Designing a small binder for a Rheinheimera CheW-like protein

The binder covers a largely nonpolar surface of its target, a CheW-like domain-containing protein from Rheinheimera. The surface is made of strands and neighbouring loops, with backbone groups available for hydrogen bonding. The binder is a 71-residue miniprotein with three helices.

Target sequence: MDQLHVLPFSLNQHQLAIPLAEVVKVLPALLWTPLPGAPGTVDGVINIQGMPLVQINLARCFGWPAPPLQLWRPLLWLQLKRRQVLIPVDQVGPVLCFDAAALLINSDPQINSNLLKGVICTETGVLLIQDIEQLLSDADESMLQAALQQAQLAHAAALVQP

Starting binder: QLRLEFDFNNPYDAQVLKILEEFEKKHGHKPKTYEDYVKAMKEYSQALINSGDDDELYDPKKELKKSLEKQ

Predicted structure:
Amino acid sequence: MDQLHVLPFSLNQHQLAIPLAEVVKVLPALLWTPLPGAPGTVDGVINIQGMPLVQINLARCFGWPAPPLQLWRPLLWLQLKRRQVLIPVDQVGPVLCFDAAALLINSDPQINSNLLKGVICTETGVLLIQDIEQLLSDADESMLQAALQQAQLAHAAALVQP
Amino acid sequence: QLRLEFDFNNPYDAQVLKILEEFEKKHGHKPKTYEDYVKAMKEYSQALINSGDDDELYDPKKELKKSLEKQ
Repeated sequence: MDQLHVLPFSLNQHQLAIPLAEVVKVLPALLWTPLPGAPGTVDGVINIQGMPLVQINLARCFGWPAPPLQLWRPLLWLQLKRRQVLIPVDQVGPVLCFDAAALLINSDPQINSNLLKGVICTETGVLLIQDIEQLLSDADESMLQAALQQAQLAHAAALVQP
Repeated sequence: QLRLEFDFNNPYDAQVLKILEEFEKKHGHKPKTYEDYVKAMKEYSQALINSGDDDELYDPKKELKKSLEKQ
């Protein structure tokens, strides 16, 4: 029996979820630093345990308006194949479990299907299952590597100056 | 927008409440003002940067494992 466990969350009035296997932890909002040269869907970087983690603006990936500023906004800490990332969301819920066969192809033309693994229909509505590997293209990854290298050089220069 | 009401049964909210408890331990009073909540968030952020490992963070895989072990 194949089960799909997901971490559900809301963003811009949509109900979404990420497969649990891809989730590291959920954090309260952290202060982030802009990252010059990063892709337009990247807000900036947060340093956790000495690791610079990029914050992806998921609303911008979907072309949705920026949500209002919110103190204690949840951050989803996720493991992509090539890096860990952070994604701010509006609200996060407890883990849900579905039969893997419940995953359907997205039919809503206003939602970019390229960002989804599919959808699950629930009694309360449609749950958009994220394909988080699609959030950073190969070109985005190259831009991030260059931008992070440049930020490390600038950080080193700042440590030498009073 | 300031969120001041938390649901103890929501694992994320429980995490935030524990961060606010650490503020109270450090400062001797509960956070009351917006500036207190911002200060609590900054102190939490700095502690996470410095120490890195915080078992108080919401770990959904760990919570699911606990739930399955009760079955």

Every structure and outcome here comes from computation, and none from measurement. Substitutions are always in the binder, and each variant is built on and compared with the running best, initially the starting design.

1. What does M41Y do, given that Met41, in the binder's second helix, packs against target Leu71 and Trp72? Prediction: computed binding goes up sharply, and this variant becomes the running best. Tyr41 keeps both contacts, reaches target Ala29 and Leu31, and hydrogen-bonds to the Ala29 backbone. A larger side chain with a polar tip seems to bridge the two target loops.

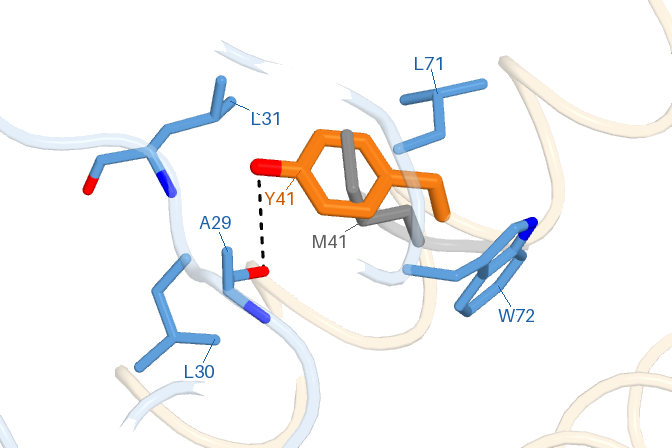
M41Y beside target Ala29, Leu31, Leu71 and Trp72, with the old side chain gray, the new one orange and target residues blue. Here and below, any dashes link polar atoms that lie close in one sampled model; the discussion ignores those that don't recur across predictions.

2. What follows from L2F+Y41P, which replaces Leu2, a loop residue touching target Leu71, and the bridging Tyr41? Prediction: the variant scores far below the running best. Phe2 still touches Leu71, but Pro41 retains only Trp72. Proline's short reach and tendency to disrupt helices are likely causes, though the substitutions are not tested separately.

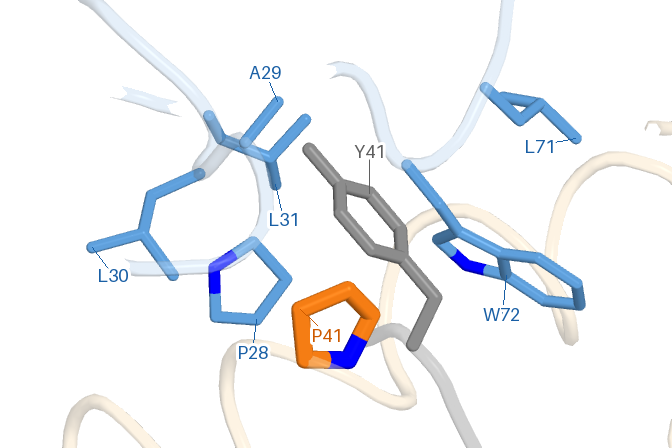
Y41P with target Pro28, Ala29, Leu31, Leu71 and Trp72.

3. How does A40L fare, enlarging a second-helix alanine that rests on target Trp72? Prediction: the modelled interaction gets weaker. Leu40 touches the same tryptophan, while neighbouring Tyr41 loses its packing and hydrogen bond with target Ala29. The added bulk may displace a snugly seated helix.

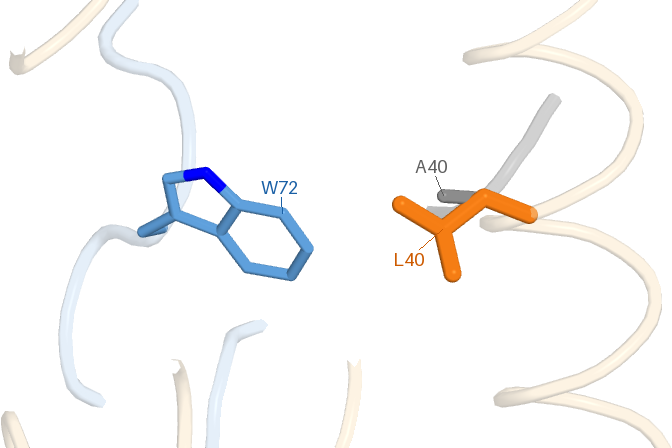
A40L next to target Trp72.

4. Consider F6Y+V16T+Y44P. Binder Phe6 and Val16 pack on target Trp72, while Tyr44 lies against target Pro28 and Leu30 and hydrogen-bonds to the Pro28 backbone. What happens? Prediction: the variant scores far below the running best. No reliable bound arrangement emerges, so its contacts are unknown. A proline within the second helix is a plausible culprit, but added polarity near Trp72 could also contribute.

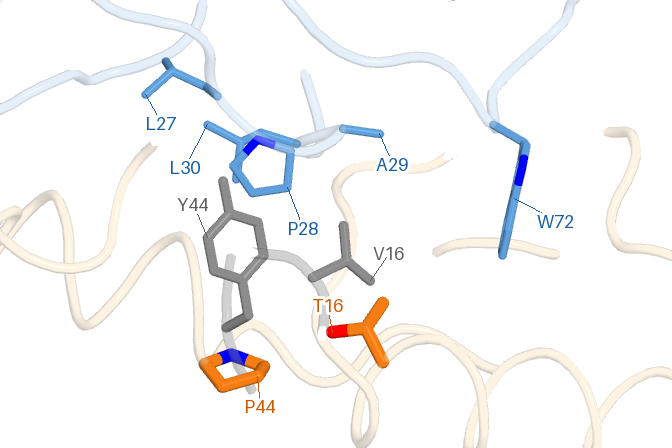
Y44P and V16T near target Pro28, Leu30 and Trp72.

5. Binder Tyr58, in a loop, packs on target Val26 and pairs with its backbone, and Lys61, in the third helix, packs on target Leu20 and Ala21. What comes of Y58K+K61R? Prediction: computed binding drops steeply. Lys58 keeps the backbone pairing but loses the packing. Arg61 leaves Ala21 and hydrogen-bonds to the backbone of target Leu20, Val23 and Val24, and binder Tyr12 loses several contacts. The new bonds apparently cannot offset these losses.

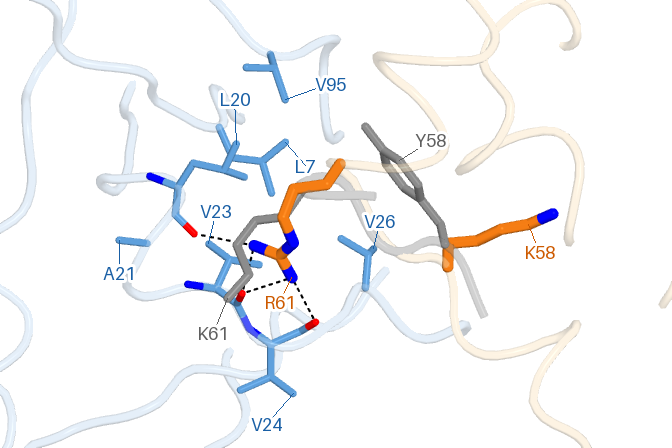
K61R and Y58K among target Leu20, Ala21, Val23, Val24 and Val26.

6. Does E63Y matter, at a third-helix position with no lasting target contact? Prediction: computed binding is essentially unchanged, and the running best stays. Tyr63 also fails to engage the target, which probably explains its lack of effect.

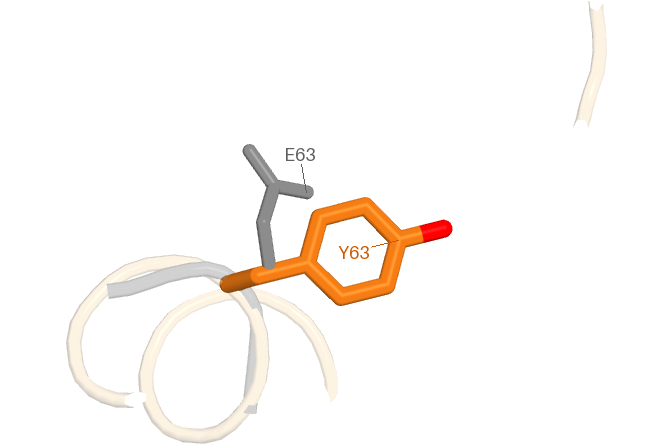
E63Y, with no target residue near enough to be drawn.

7. In Y37H+S51D+E69A, second-helix Tyr37 only grazes target Leu71 and Trp72, and binder Ser51 and Glu69 have no consistent contact. Where does this lead? Prediction: predicted binding is improved, and all three substitutions carry forward. His37 hydrogen-bonds to Trp72, while Asp51 and Ala69 form no steady contacts. That bond is an attractive explanation, but no variant isolates it.

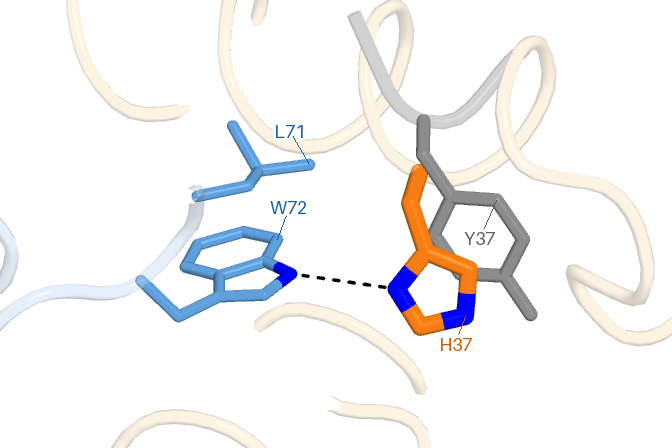
Y37H beside target Leu71 and Trp72.

8. Binder Asp54, in a loop, forms a salt bridge and a backbone hydrogen bond with target Lys25 and touches target Gln49. What does D54F bring? Prediction: the variant scores about level with the running best and is not kept. Phe54 gives up the salt bridge, retains the other contacts and adds packing on target Ile48 and Trp77. The gain and the loss may roughly cancel.

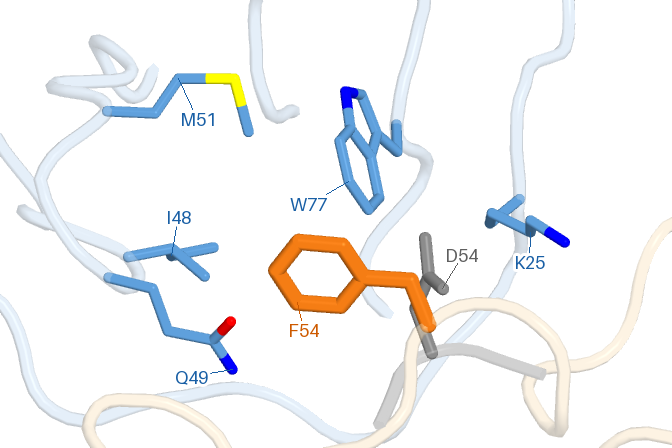
D54F among target Lys25, Ile48, Gln49 and Trp77.

9. What about Q15M+Y41R? First-helix Gln15 hydrogen-bonds to the backbone of target Val26, and Tyr41 to that of Ala29 and Leu31, while also packing on Ala29, Leu71 and Trp72. Prediction: the modelled interaction gets stronger, giving a new running best. Met15 packs on target Leu27 and Pro28. Arg41 lies along Leu71 and Trp72 and hydrogen-bonds to the Leu71 backbone. Like tyrosine, arginine offers reach and a polar tip, but the credit cannot be divided between the substitutions.

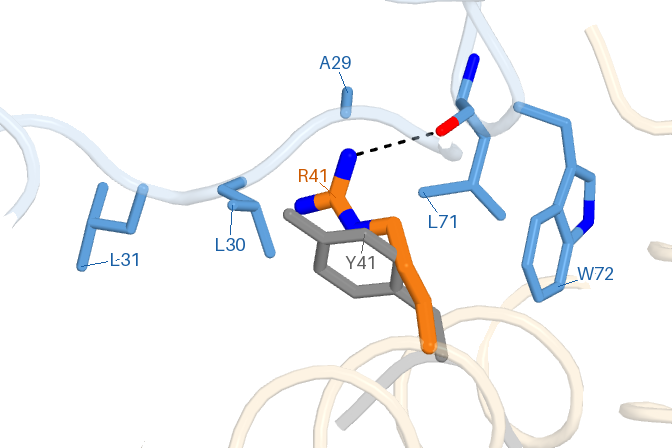
Y41R with target Ala29, Leu31, Leu71 and Trp72.

10. How does D54F fare in this background, where Asp54 still holds target Lys25 by a salt bridge and a backbone hydrogen bond? Prediction: computed binding goes down. Phe54 reaches target Ile48 and Trp77 but loses both links to Lys25, and binder Leu48 parts from Ile48. The ring also lacks its earlier contact with target Gln49, so its packing may no longer repay the lost charge pair.

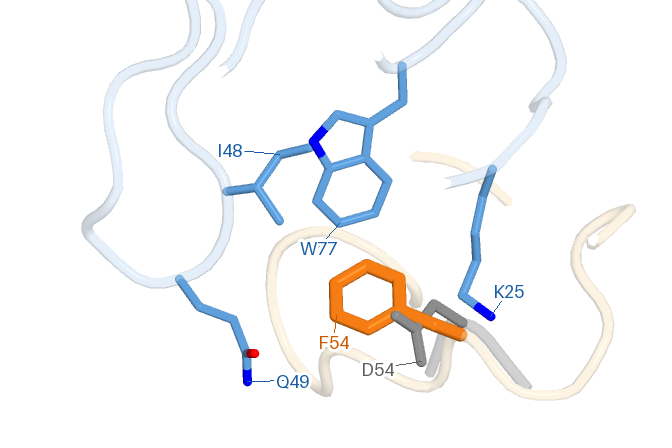
D54F near target Lys25, Ile48, Gln49 and Trp77.

11. What results from V16I+D54F, changing both the first-helix valine on target Trp72 and the aspartate paired with target Lys25? Prediction: predicted binding is reduced. Ile16 adds contact with target Pro28. Phe54 packs on Ile48 and Trp77 and this time keeps the backbone bond to Lys25, which points to the missing salt bridge as the likelier cost.

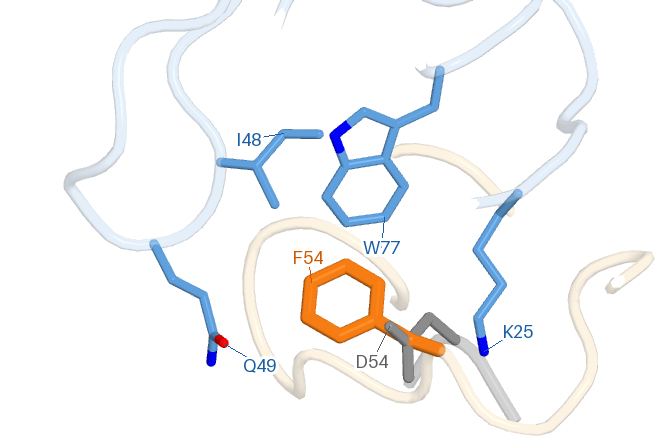
D54F with target Lys25, Ile48, Gln49 and Trp77.

12. And R3K+D54F, which replaces Arg3, a loop residue with no regular target contact, along with the partner of target Lys25? Prediction: this variant scores below the running best. Lys3 makes no steady contact either. Phe54 again exchanges the salt bridge for packing, and binder Leu48 again loses target Ile48, making position 54 the probable cause.

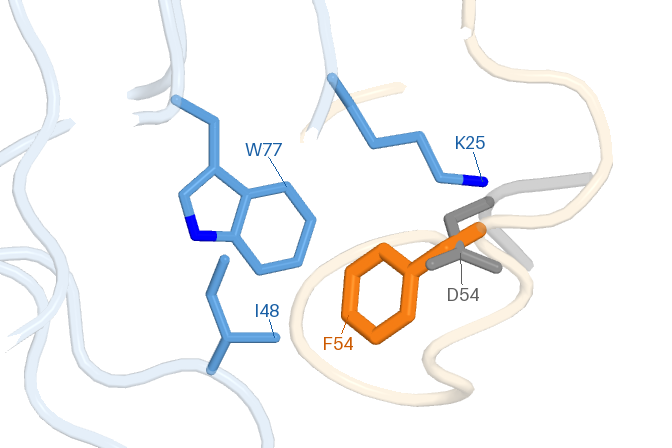
D54F beside target Lys25, Ile48 and Trp77.

13. What does V16I do alone, adding one carbon to a side chain that touches target Trp72? Prediction: computed binding holds about steady, and Val16 stays. Ile16 gains target Pro28 while binder Leu20 loses Trp72, apparently an even exchange.

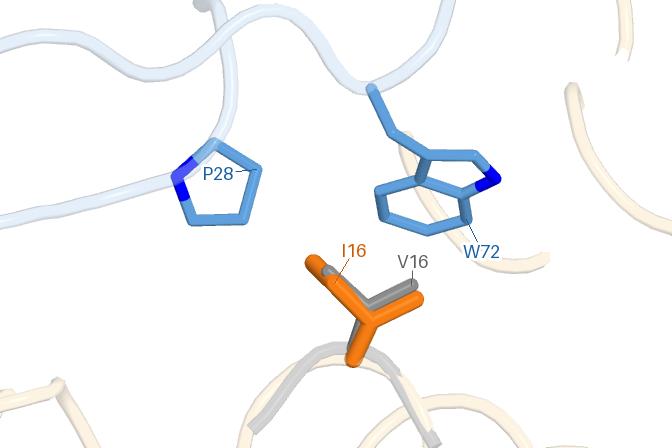
V16I with target Pro28 and Trp72.

14. How does V16I+D54F+E63Y behave, altering a contact with target Trp72, the salt bridge to target Lys25 and a position away from the interface? Prediction: the modelled interaction weakens. Ile16 stays on Trp72, Tyr63 has no steady partner, and Phe54 packs on Ile48 and Trp77. Binder residues 10 to 12 lose contacts with target Val92 and Pro94. Since the other two substitutions were each neutral alone, D54F is the main suspect.

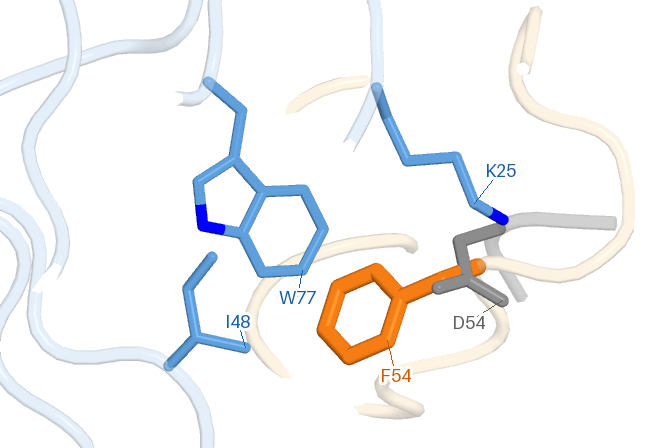
D54F among target Lys25, Ile48 and Trp77.

15. In the binder's second helix, Leu48 packs on target Leu30 and Ile48, and Ile49 brushes target Asn47 and Gln49. What is the effect of L48F+I49S? Prediction: predicted binding is reduced. Phe48 adds target Leu27 and Ser49 hydrogen-bonds to the Asn47 backbone, yet binder residues 10 to 12 lose their hold on target Val92 and Pro94. The local gains may come with a shift that loosens another edge.

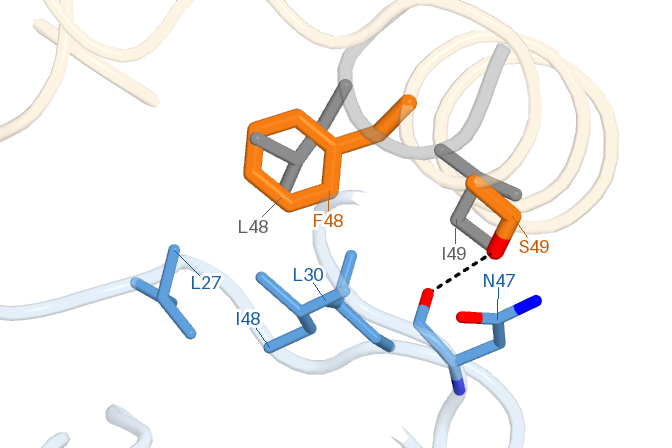
L48F and I49S with target Leu27, Leu30, Asn47 and Ile48.

16. What happens with L2Y+V16I, now that Leu2 has no stable target contact and Val16 still touches target Trp72? Prediction: the variant scores much the same as the running best and is not adopted. Tyr2 finds no steady partner and Ile16 remains on Trp72, so neither appears to add much.

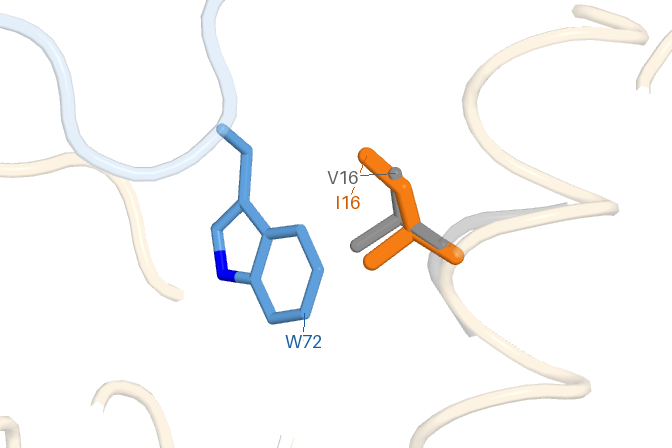
V16I next to target Trp72.

17. First-helix Tyr12 packs on target Val26, Pro28, Pro74 and Val92 and hydrogen-bonds to the backbone of Trp72 and Arg73. Binder Tyr44 packs on target Pro28 and Leu30 and bonds to the Pro28 backbone. What does Y12H+Y44L do? Prediction: computed binding falls a long way. His12 touches Trp72, Pro74 and Val92 but loses Val26, Pro28 and both bonds. Leu44 keeps its packing without the hydrogen bond. Losing both tyrosine hydroxyls probably matters, though their shares are unknown.

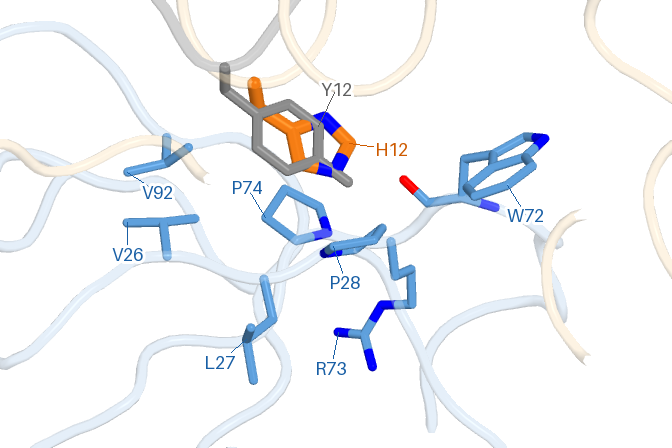
Y12H among target Val26, Pro28, Trp72, Arg73, Pro74 and Val92.

The best design overall is variant 9, which carries Q15M+Y37H+M41R+S51D+E69A relative to the start. Its predicted binding is greatly improved, and its interface is modelled with confidence.

Final binder: QLRLEFDFNNPYDAMVLKILEEFEKKHGHKPKTYEDHVKARKEYSQALINDGDDDELYDPKKELKKSLAKQ

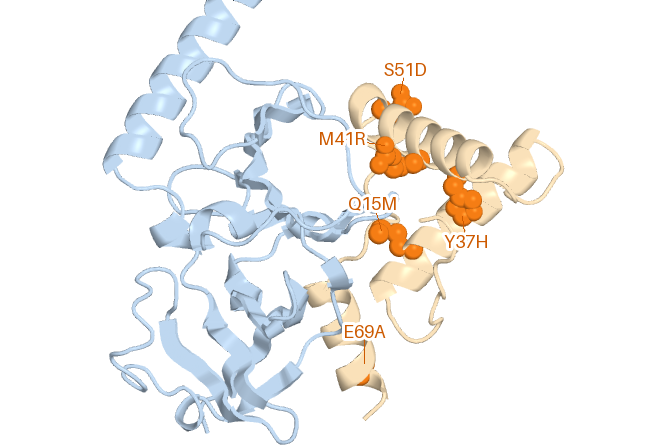
The whole final complex, with the target pale blue, the binder pale orange and side chains that differ from the start as orange spheres.

The predictions favor a binder that surrounds target Trp72 and Pro28 with nonpolar packing and adds hydrogen bonds to the nearby backbone. Binder position 41 suits a long side chain with a polar tip, either tyrosine or arginine. The best design also has tyrosines at 12 and 44, Met15 on target Leu27 and Pro28, and His37 bonded to Trp72, though each was only varied alongside other positions. Position 16 accepts valine or isoleucine, and position 40 prefers small alanine to leucine.

Across the rest of the surface, the predictions favor keeping Asp54 paired with target Lys25, Leu48 on target Leu30 and Ile48, Tyr58 on target Val26, and Lys61 on target Leu20 and Ala21. They argue against prolines in the second helix, extra bulk at position 40, and trading the salt bridge for aromatic packing. Aromatic rings added away from the target, as at position 63, bring no predicted gain.